# Substitutions in a minibinder against a Coprothermobacter acetyltransferase

Target, ribosomal-protein-alanine acetyltransferase from Coprothermobacter: MEIIEFEITEATEEDLDAIYDVDKKAFSYPMSRSSIERDLRDRRLSKYFVARLLPFNEVVGYIGLWCIFPEAHIVSIAVDPDYQGKGIGNKLLQQALAWLVNSGFKHVFLEVRVDNEVAINLYDKHGFEKVSVRKNYYQDGSDAFVMVKDLTKKEEQ

Starting design, a 64-residue minibinder: MKEISPYMKAFIEHAKQKIKDEYADSKKNGRPPRQAFQYYYRLRGILKRNGVDIDEEEFDYLFQ

Structure prediction before any mutation:
């Protein structure tokens, strides 16, 4: 059916304002514009991907990584609220993980709110495991799970 | 070992600047420095896993 078509591409500094716009729509406490710019400028230390709606290439989602070879950390993942529930977040995560594997990374870490069942389920399906809790990590006093995926682990069949 | 690679040094400086950027933005907008603290604890976790000591005095500004 004709749902929506989008593609995932590597972000550049040209995507700064679009990423910031998505981040502001998705979060009560967005990243600062200068903080995002710093990440986009340092492509060996950070790697971002964006989801672009076809045919006009409007950015509606992003995922950002800090790269500490051989470890990575998901900085943030966001989808424009008007486009959530359409598999965009899943595709962003798949692309980032594929890039990390192809680049030789061994582990990727993230934090997620303990009550965010949807996100936790997504990460579980992608092979992330909970390894610790950060108490009162979020402004509202909510805890975070720290989760990790072993990128070197292969399924036996 | 306390020796850290040029790559790790570059990452630490990148992360420290991102934390400062978030702190400055929060203060400018009259908001709690939530993002700065989140990145600080994230950095601490990364450095601990890599056996790198942190100079806690560099982050005293977060706790004012």
């Amino acid at each position: 059916m004709e749902i929506i078509e989008f593609e995932i591409t590597e972000a550049t500094e040209e995507d700064l304002d679009a990423i910031y716009d998505v981040d502001k729509k998705a979060f009560s406490y967005p990243m600062s514009r200068s903080s995002i710019e710093r990440d986009l400028r340092d492509r060996r230390l950070s790697k971002y991907f964006v989801a672009r709606l076809l045919p006009f290439n409007e950015v509606v989602g992003y995922i950002g990584l800090w790269c500490i070879f051989p470890e990575a950390h998901i900085v943030s993942i966001a989808v424009d609220p008007d486009y959530q529930g359409k598999g965009i977040g899943n595709k962003l995560l798949q692309q980032a993980l594929a890039w990390l594997v192809n680049s030789g990374f061994k582990h990727v870490f993230l934090e997620v709110r303990v009550d965010n069942e949807v996100a936790i389920n997504l990460y579980d399906k992608h092979g992330f495991e909970k390894v610790s809790v950060r108490k009162n990590y979020y402004q509202d006093g909510s805890d975070a799970f720290v989760m990790v995926k072993d990128l070197t682990k292969k399924e036996e069949q | 070992m306390k020796e850290i690679s040029p790559y790790m040094k570059a990452f630490i400086e990148h992360a420290k600047q991102k934390i400062k950027d978030e702190y400055a933005d929060s203060k400018k907008n009259g908001r709690p420095p939530r993002q700065a603290f989140q990145y600080y604890y994230r950095l601490r976790g990364i450095l601990k896993r890599n056996g790198v000591d942190i100079d806690e005095e560099e982050f005293d500004y977060l706790f004012q």

The site on the target centred on strands bearing the hydrophobic Trp66, Ile68, Val75 and Phe109, alongside the polar Glu71, His73 and Glu111. Around them lay a helix carrying Ser35, Arg38 and Asp39, and loops including Ser28 to Ser32 and Tyr137 to Gln139. The binder met this surface with two helices. The first contacted the target helix and the Trp66 and Ile68 patch, while the second reached across the strands and to both of those loops.

Structures and outcomes alike were computed, not measured, with each effect judged by comparing how predicted interfaces scored. Every mutant was made from the working design, the best so far, and compared with it.

## 1. R49I

R49I was predicted to impair binding. Binder Arg49 had formed a salt bridge with target Glu71 and rested against target Phe109. Isoleucine kept the nonpolar contact but could not pair with the carboxylate, which probably explains the decline. The starting sequence remained the working design.

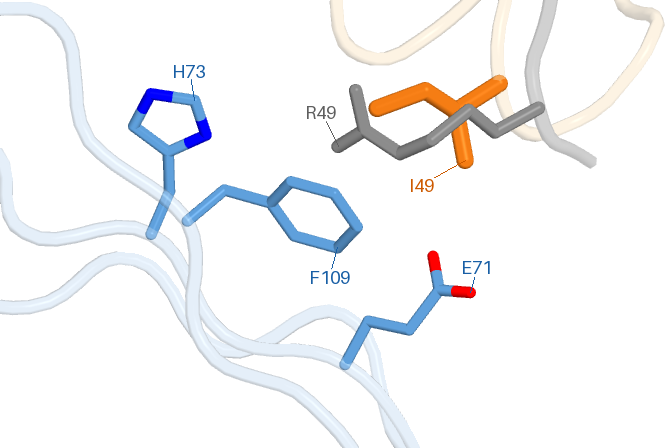
R49I near target Glu71, His73 and Phe109, with the old side chain gray, the new one orange and target residues blue. Here and below, any dashes link polar atoms that lie close in one sampled model; the text follows the consensus of the predictions, so the two can differ.

## 2. R34M/R49M

The R34M/R49M mutant underperformed in silico and was set aside. Binder Met34 still touched target Gln139 but lost the arginine's contact with target Tyr29. Binder Met49 lay against target Phe109 with no salt bridge to Glu71. The two effects were not separated, though the result again suggested that the charge at position 49 was useful.

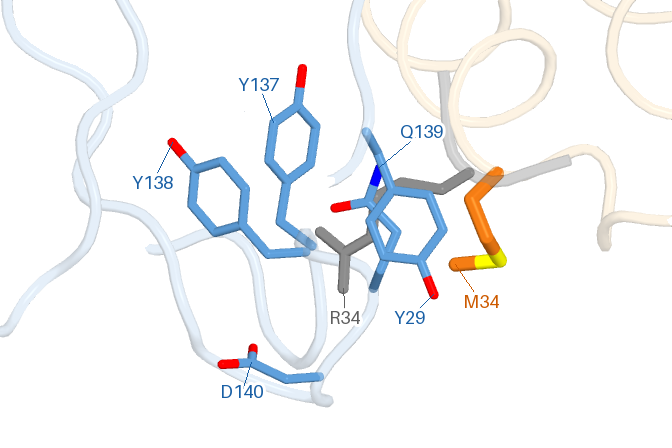
R34M beside target Tyr29, Tyr138 and Gln139.

## 3. K18I

Computed binding went up with K18I. Binder Lys18 had hydrogen-bonded to target Ser35 and formed a salt bridge with target Asp39. Isoleucine gave up those bonds and nestled against target Ser35, Arg38 and Trp66. Burying a charge means stripping away its water, and the lysine's bonds may not have repaid that cost beside an aromatic ring. K18I entered the working design.

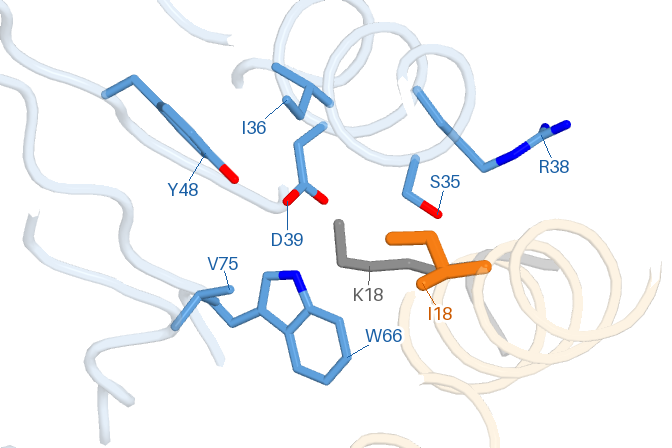
K18I among target Ser35, Arg38, Asp39 and Trp66.

## 4. R34L/N50F

Predicted binding was stronger with R34L/N50F, and both substitutions were carried forward. Binder Leu34 touched target Tyr29 and Gln139, as the arginine had. Binder Asn50 had only grazed target Glu71, whereas Phe50 lay against target Ile68, Pro70 and Glu71. The ring plausibly extended the hydrophobic interface, but neither substitution was tested alone, so the credit belongs to the pair.

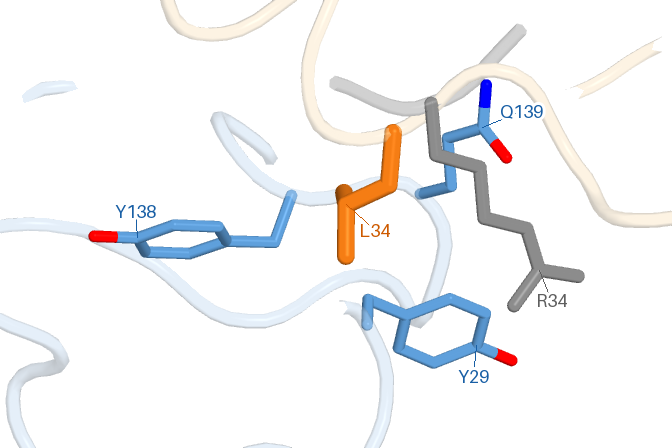
R34L next to target Tyr29, Tyr138 and Gln139.

## 5. R31V

R31V left computed binding about the same and was not adopted. Arg31, in the binder's loop, had hydrogen-bonded to the backbone of target Ser28, while valine made no lasting contact with the target. A peripheral bond from a flexible side chain competes with water, so it may have been worth little.

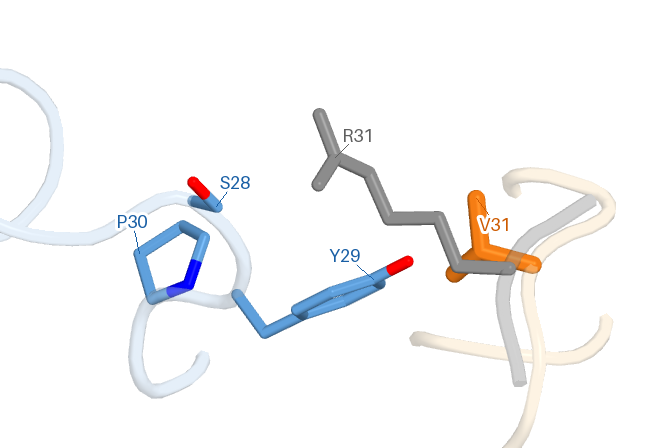
R31V by target Ser28, Tyr29 and Pro30.

## 6. D21N/F50Q

D21N/F50Q was far inferior by the score and was discarded. Binder Asp21 had formed a salt bridge with target Arg38, but neutral Asn21 hardly reached the target. Binder Gln50 gained a hydrogen bond to the backbone of target Ile68 while losing the ring's contacts with target Pro70 and Glu71. The missing charge, the reduced packing or both could have been responsible.

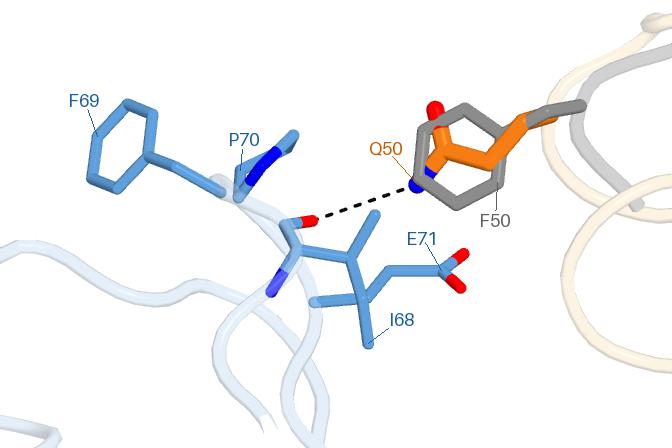
F50Q alongside target Ile68, Phe69, Pro70 and Glu71.

## 7. D21E/E22N

With D21E/E22N, predicted binding was essentially unchanged, and the working design stood. Binder Glu21 preserved the salt bridge to target Arg38. Binder Asn22 lost the glutamate's packing against target Met31 and Ser32, yet still hydrogen-bonded to the Ser32 backbone and to target Ser35. Those bonds may have mattered more at position 22 than the charge did.

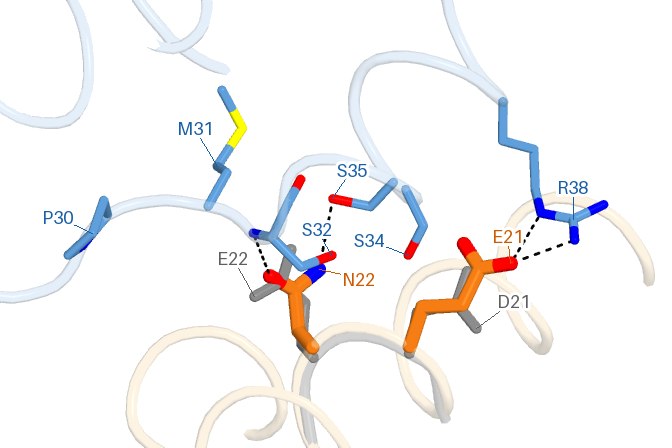
D21E/E22N with target Met31, Ser32, Ser34, Ser35 and Arg38.

## 8. Y39F

Y39F scored about level with the working design and was not kept. Binder Phe39 touched target Trp66 and Val75, as the tyrosine had, and also met target Met31. The hydroxyl therefore seemed dispensable on this largely nonpolar surface.

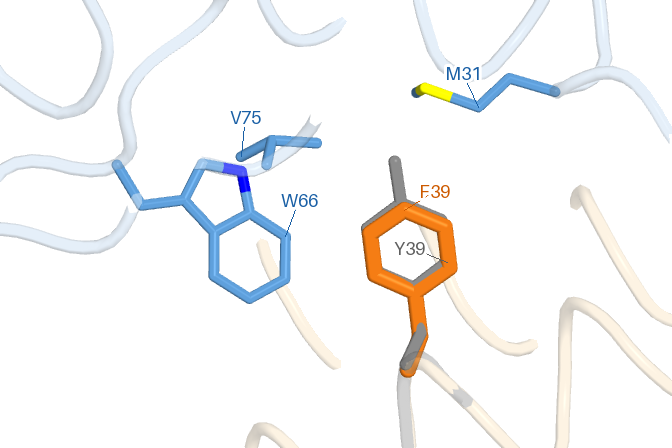
Y39F against target Met31, Trp66 and Val75.

## 9. L34I

L34I made no appreciable difference in silico, so leucine stayed. Binder Ile34 retained the contact with target Gln139 but lost that with target Tyr29. Reaching Tyr29 from this position apparently added little, which also points toward position 49 as the cause of the decline in mutant 2.

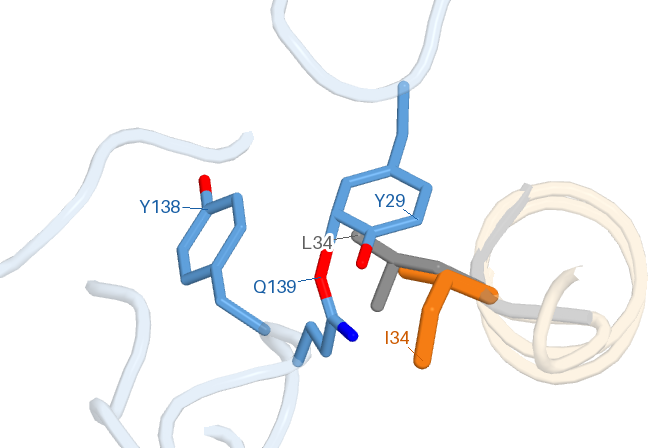
L34I near target Tyr29, Tyr138 and Gln139.

## 10. F11Y/G45E

Computed binding went down sharply with F11Y/G45E, and the pair was dropped. Binder Tyr11 kept the phenylalanine's contacts with target Trp66 and Ile68, and binder Glu45 formed a salt bridge with target Arg134, which glycine had only brushed. However, binder Arg42 lost its hydrogen bond to the backbone of target Val75, and binder Ile46 came away from target Trp66. Added bulk at either substituted position may have disturbed the central fit.

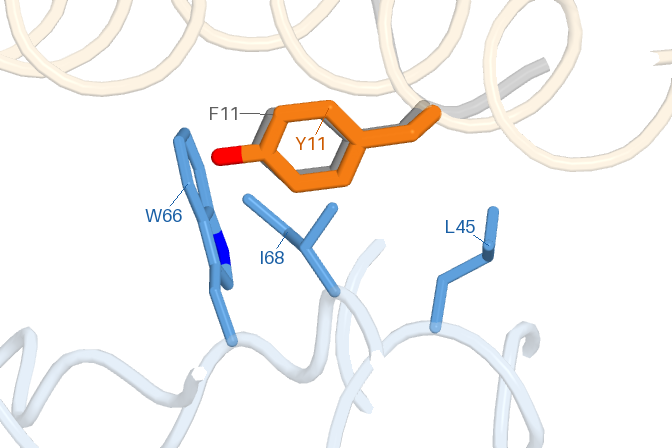
F11Y beside target Leu45, Trp66 and Ile68.

## 11. I46R/F50L

I46R/F50L was predicted to impair binding severely and was rejected. Binder Ile46 had sat against target Trp66, Ile68 and His73. Arginine gained a salt bridge to target Glu71 and a hydrogen bond to His73, but left Trp66 and brought its positive charge close to target Arg134. Binder Leu50, smaller than phenylalanine, no longer reached target Pro70. Lost hydrophobic packing and charge repulsion could each have outweighed the new bonds.

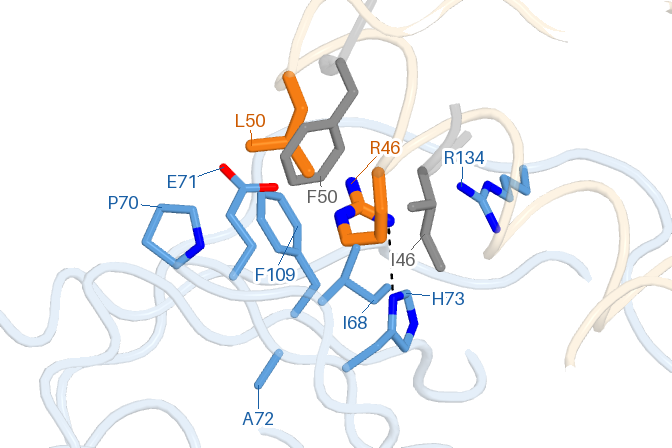
I46R/F50L amid target Ile68, Pro70, Glu71, His73, Phe109 and Arg134.

## 12. Y41T/R42N

Predicted binding was much weaker for Y41T/R42N, which went no further. Binder Arg42 had formed a salt bridge with target Glu111, hydrogen-bonded to target His73 and the Val75 backbone, and touched Trp66. The short Asn42 managed only contact with His73 and a hydrogen bond to target Tyr137. Binder Thr41 still touched Tyr137, but its backbone no longer bonded to target Arg134. Loss of the arginine's network seemed the likelier cause, although no mutant isolated it.

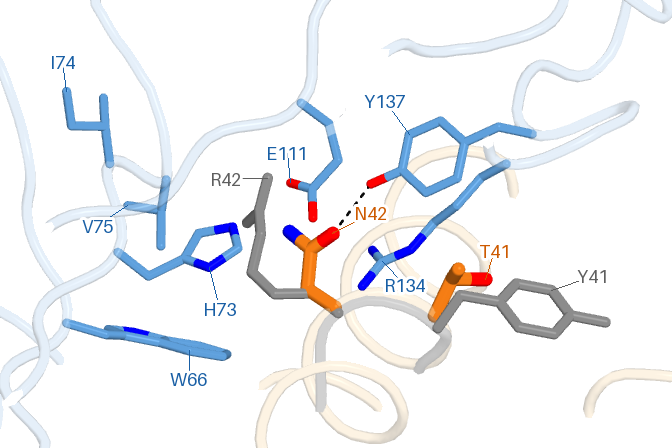
Y41T/R42N with target Trp66, His73, Val75, Glu111, Arg134 and Tyr137.

## 13. E22D/D25E

E22D/D25E underperformed in silico by a wide margin and was not retained. Binder Glu25 touched target Ser32 just as aspartate had. Binder Asp22, one methylene shorter than glutamate, lost the hydrogen bonds to target Ser32 and Ser35 and scarcely contacted either. Length alone seems an incomplete explanation, since the similarly short asparagine had bonded to both serines in mutant 7. Both results fit a need for hydrogen bonding here, which keeping the charge did not guarantee.

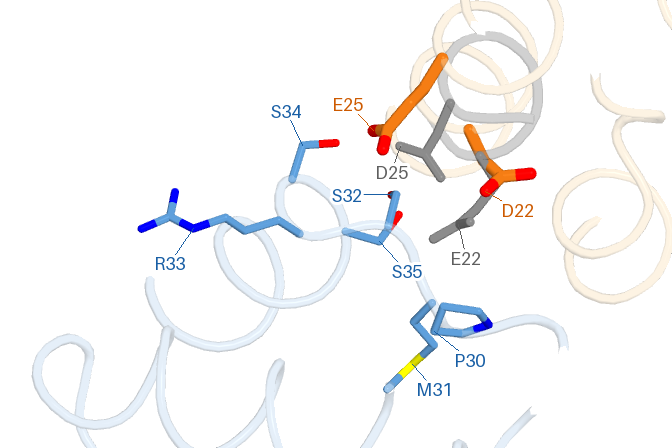
E22D/D25E along target Met31, Ser32, Ser34 and Ser35.

## 14. Q35V

Q35V was neither superior nor inferior by the score, and glutamine remained. Binder Gln35 had hydrogen-bonded to the backbone of target Tyr29 and touched target Pro30 and Met31. Valine simply leaned on Tyr29. Either that contact compensated, or the glutamine had contributed little.

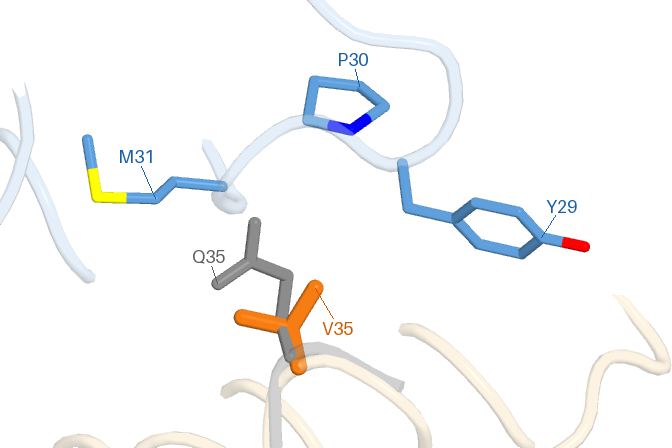
Q35V facing target Tyr29, Pro30 and Met31.

## 15. I18K

The reversion I18K lowered computed binding. Binder Lys18 recovered its hydrogen bonds to target Ser35 and its salt bridge with target Asp39, while losing the isoleucine's contact with target Arg38. This mirrored mutant 3 in a different background and strengthened the inference that a nonpolar side chain suited this spot. Ile18 stayed in the working design.

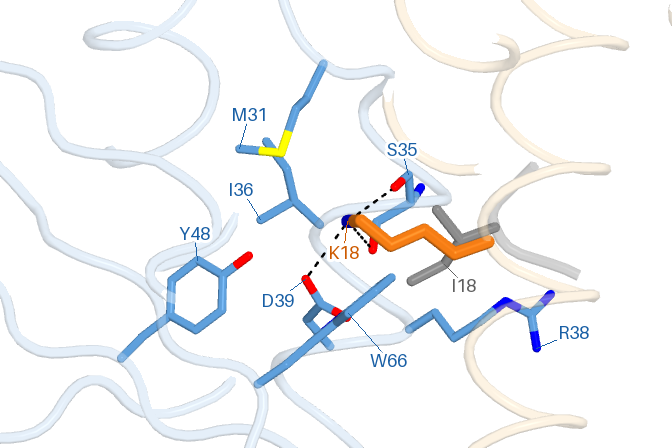
I18K surrounded by target Ser35, Arg38, Asp39 and Trp66.

## 16. D21E/Q35R

Predicted binding held roughly steady with D21E/Q35R, which was not carried forward. Binder Glu21 again maintained the salt bridge to target Arg38. Binder Arg35 reproduced the glutamine's hydrogen bond to the backbone of target Tyr29 and its contacts with target Pro30 and Met31. Each new side chain appeared to do the old one's job.

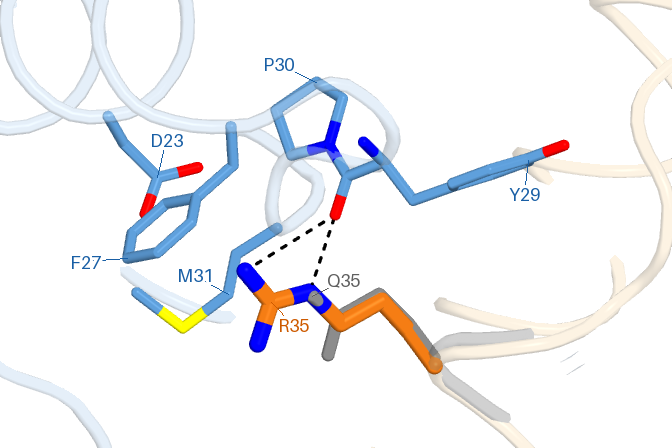
Q35R near target Tyr29, Pro30 and Met31.

## The final design and what the target favors

The best design was mutant 4, which carried K18I/R34L/N50F relative to the start. Its predicted binding was far stronger than that of the starting design, and its interface was modelled with confidence.

Final sequence: MKEISPYMKAFIEHAKQIIKDEYADSKKNGRPPLQAFQYYYRLRGILKRFGVDIDEEEFDYLFQ

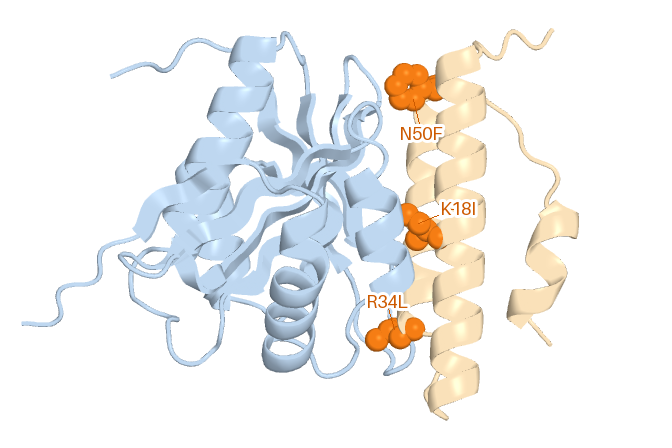
The whole final complex, with the target pale blue, the binder pale orange and side chains that differ from the start as orange spheres.

The predictions favored hydrophobic cover over target Trp66, Ile68, Pro70 and Val75, supplied by binder Phe11, Ile18, Ile46 and Phe50, with tyrosine or phenylalanine at 39. The evidence was cleanest for Ile18, since positions 11, 46 and 50 changed only in pairs. Binder Tyr7, Met8 and His14 also lined the interface but were never varied.

Among the binder's polar positions, the predictions favored arginine at 42 and 49, facing target Glu111 and Glu71 respectively, an acidic residue at 21 for target Arg38, and a side chain at 22 that hydrogen-bonds to target Ser32 and Ser35. Of these, only position 49 was tested alone. Binder positions 31, 34 and 35 tolerated the single substitutions tried.

The predictions argued against lysine at 18 and removal of the charge at 49. With the caution due to paired changes, they also disfavored neutralizing 21 or 42, aspartate at 22, arginine at 46, smaller side chains at 50, and tyrosine at 11 together with glutamate at 45. A new salt bridge repeatedly failed to raise computed binding when it came at the expense of packing.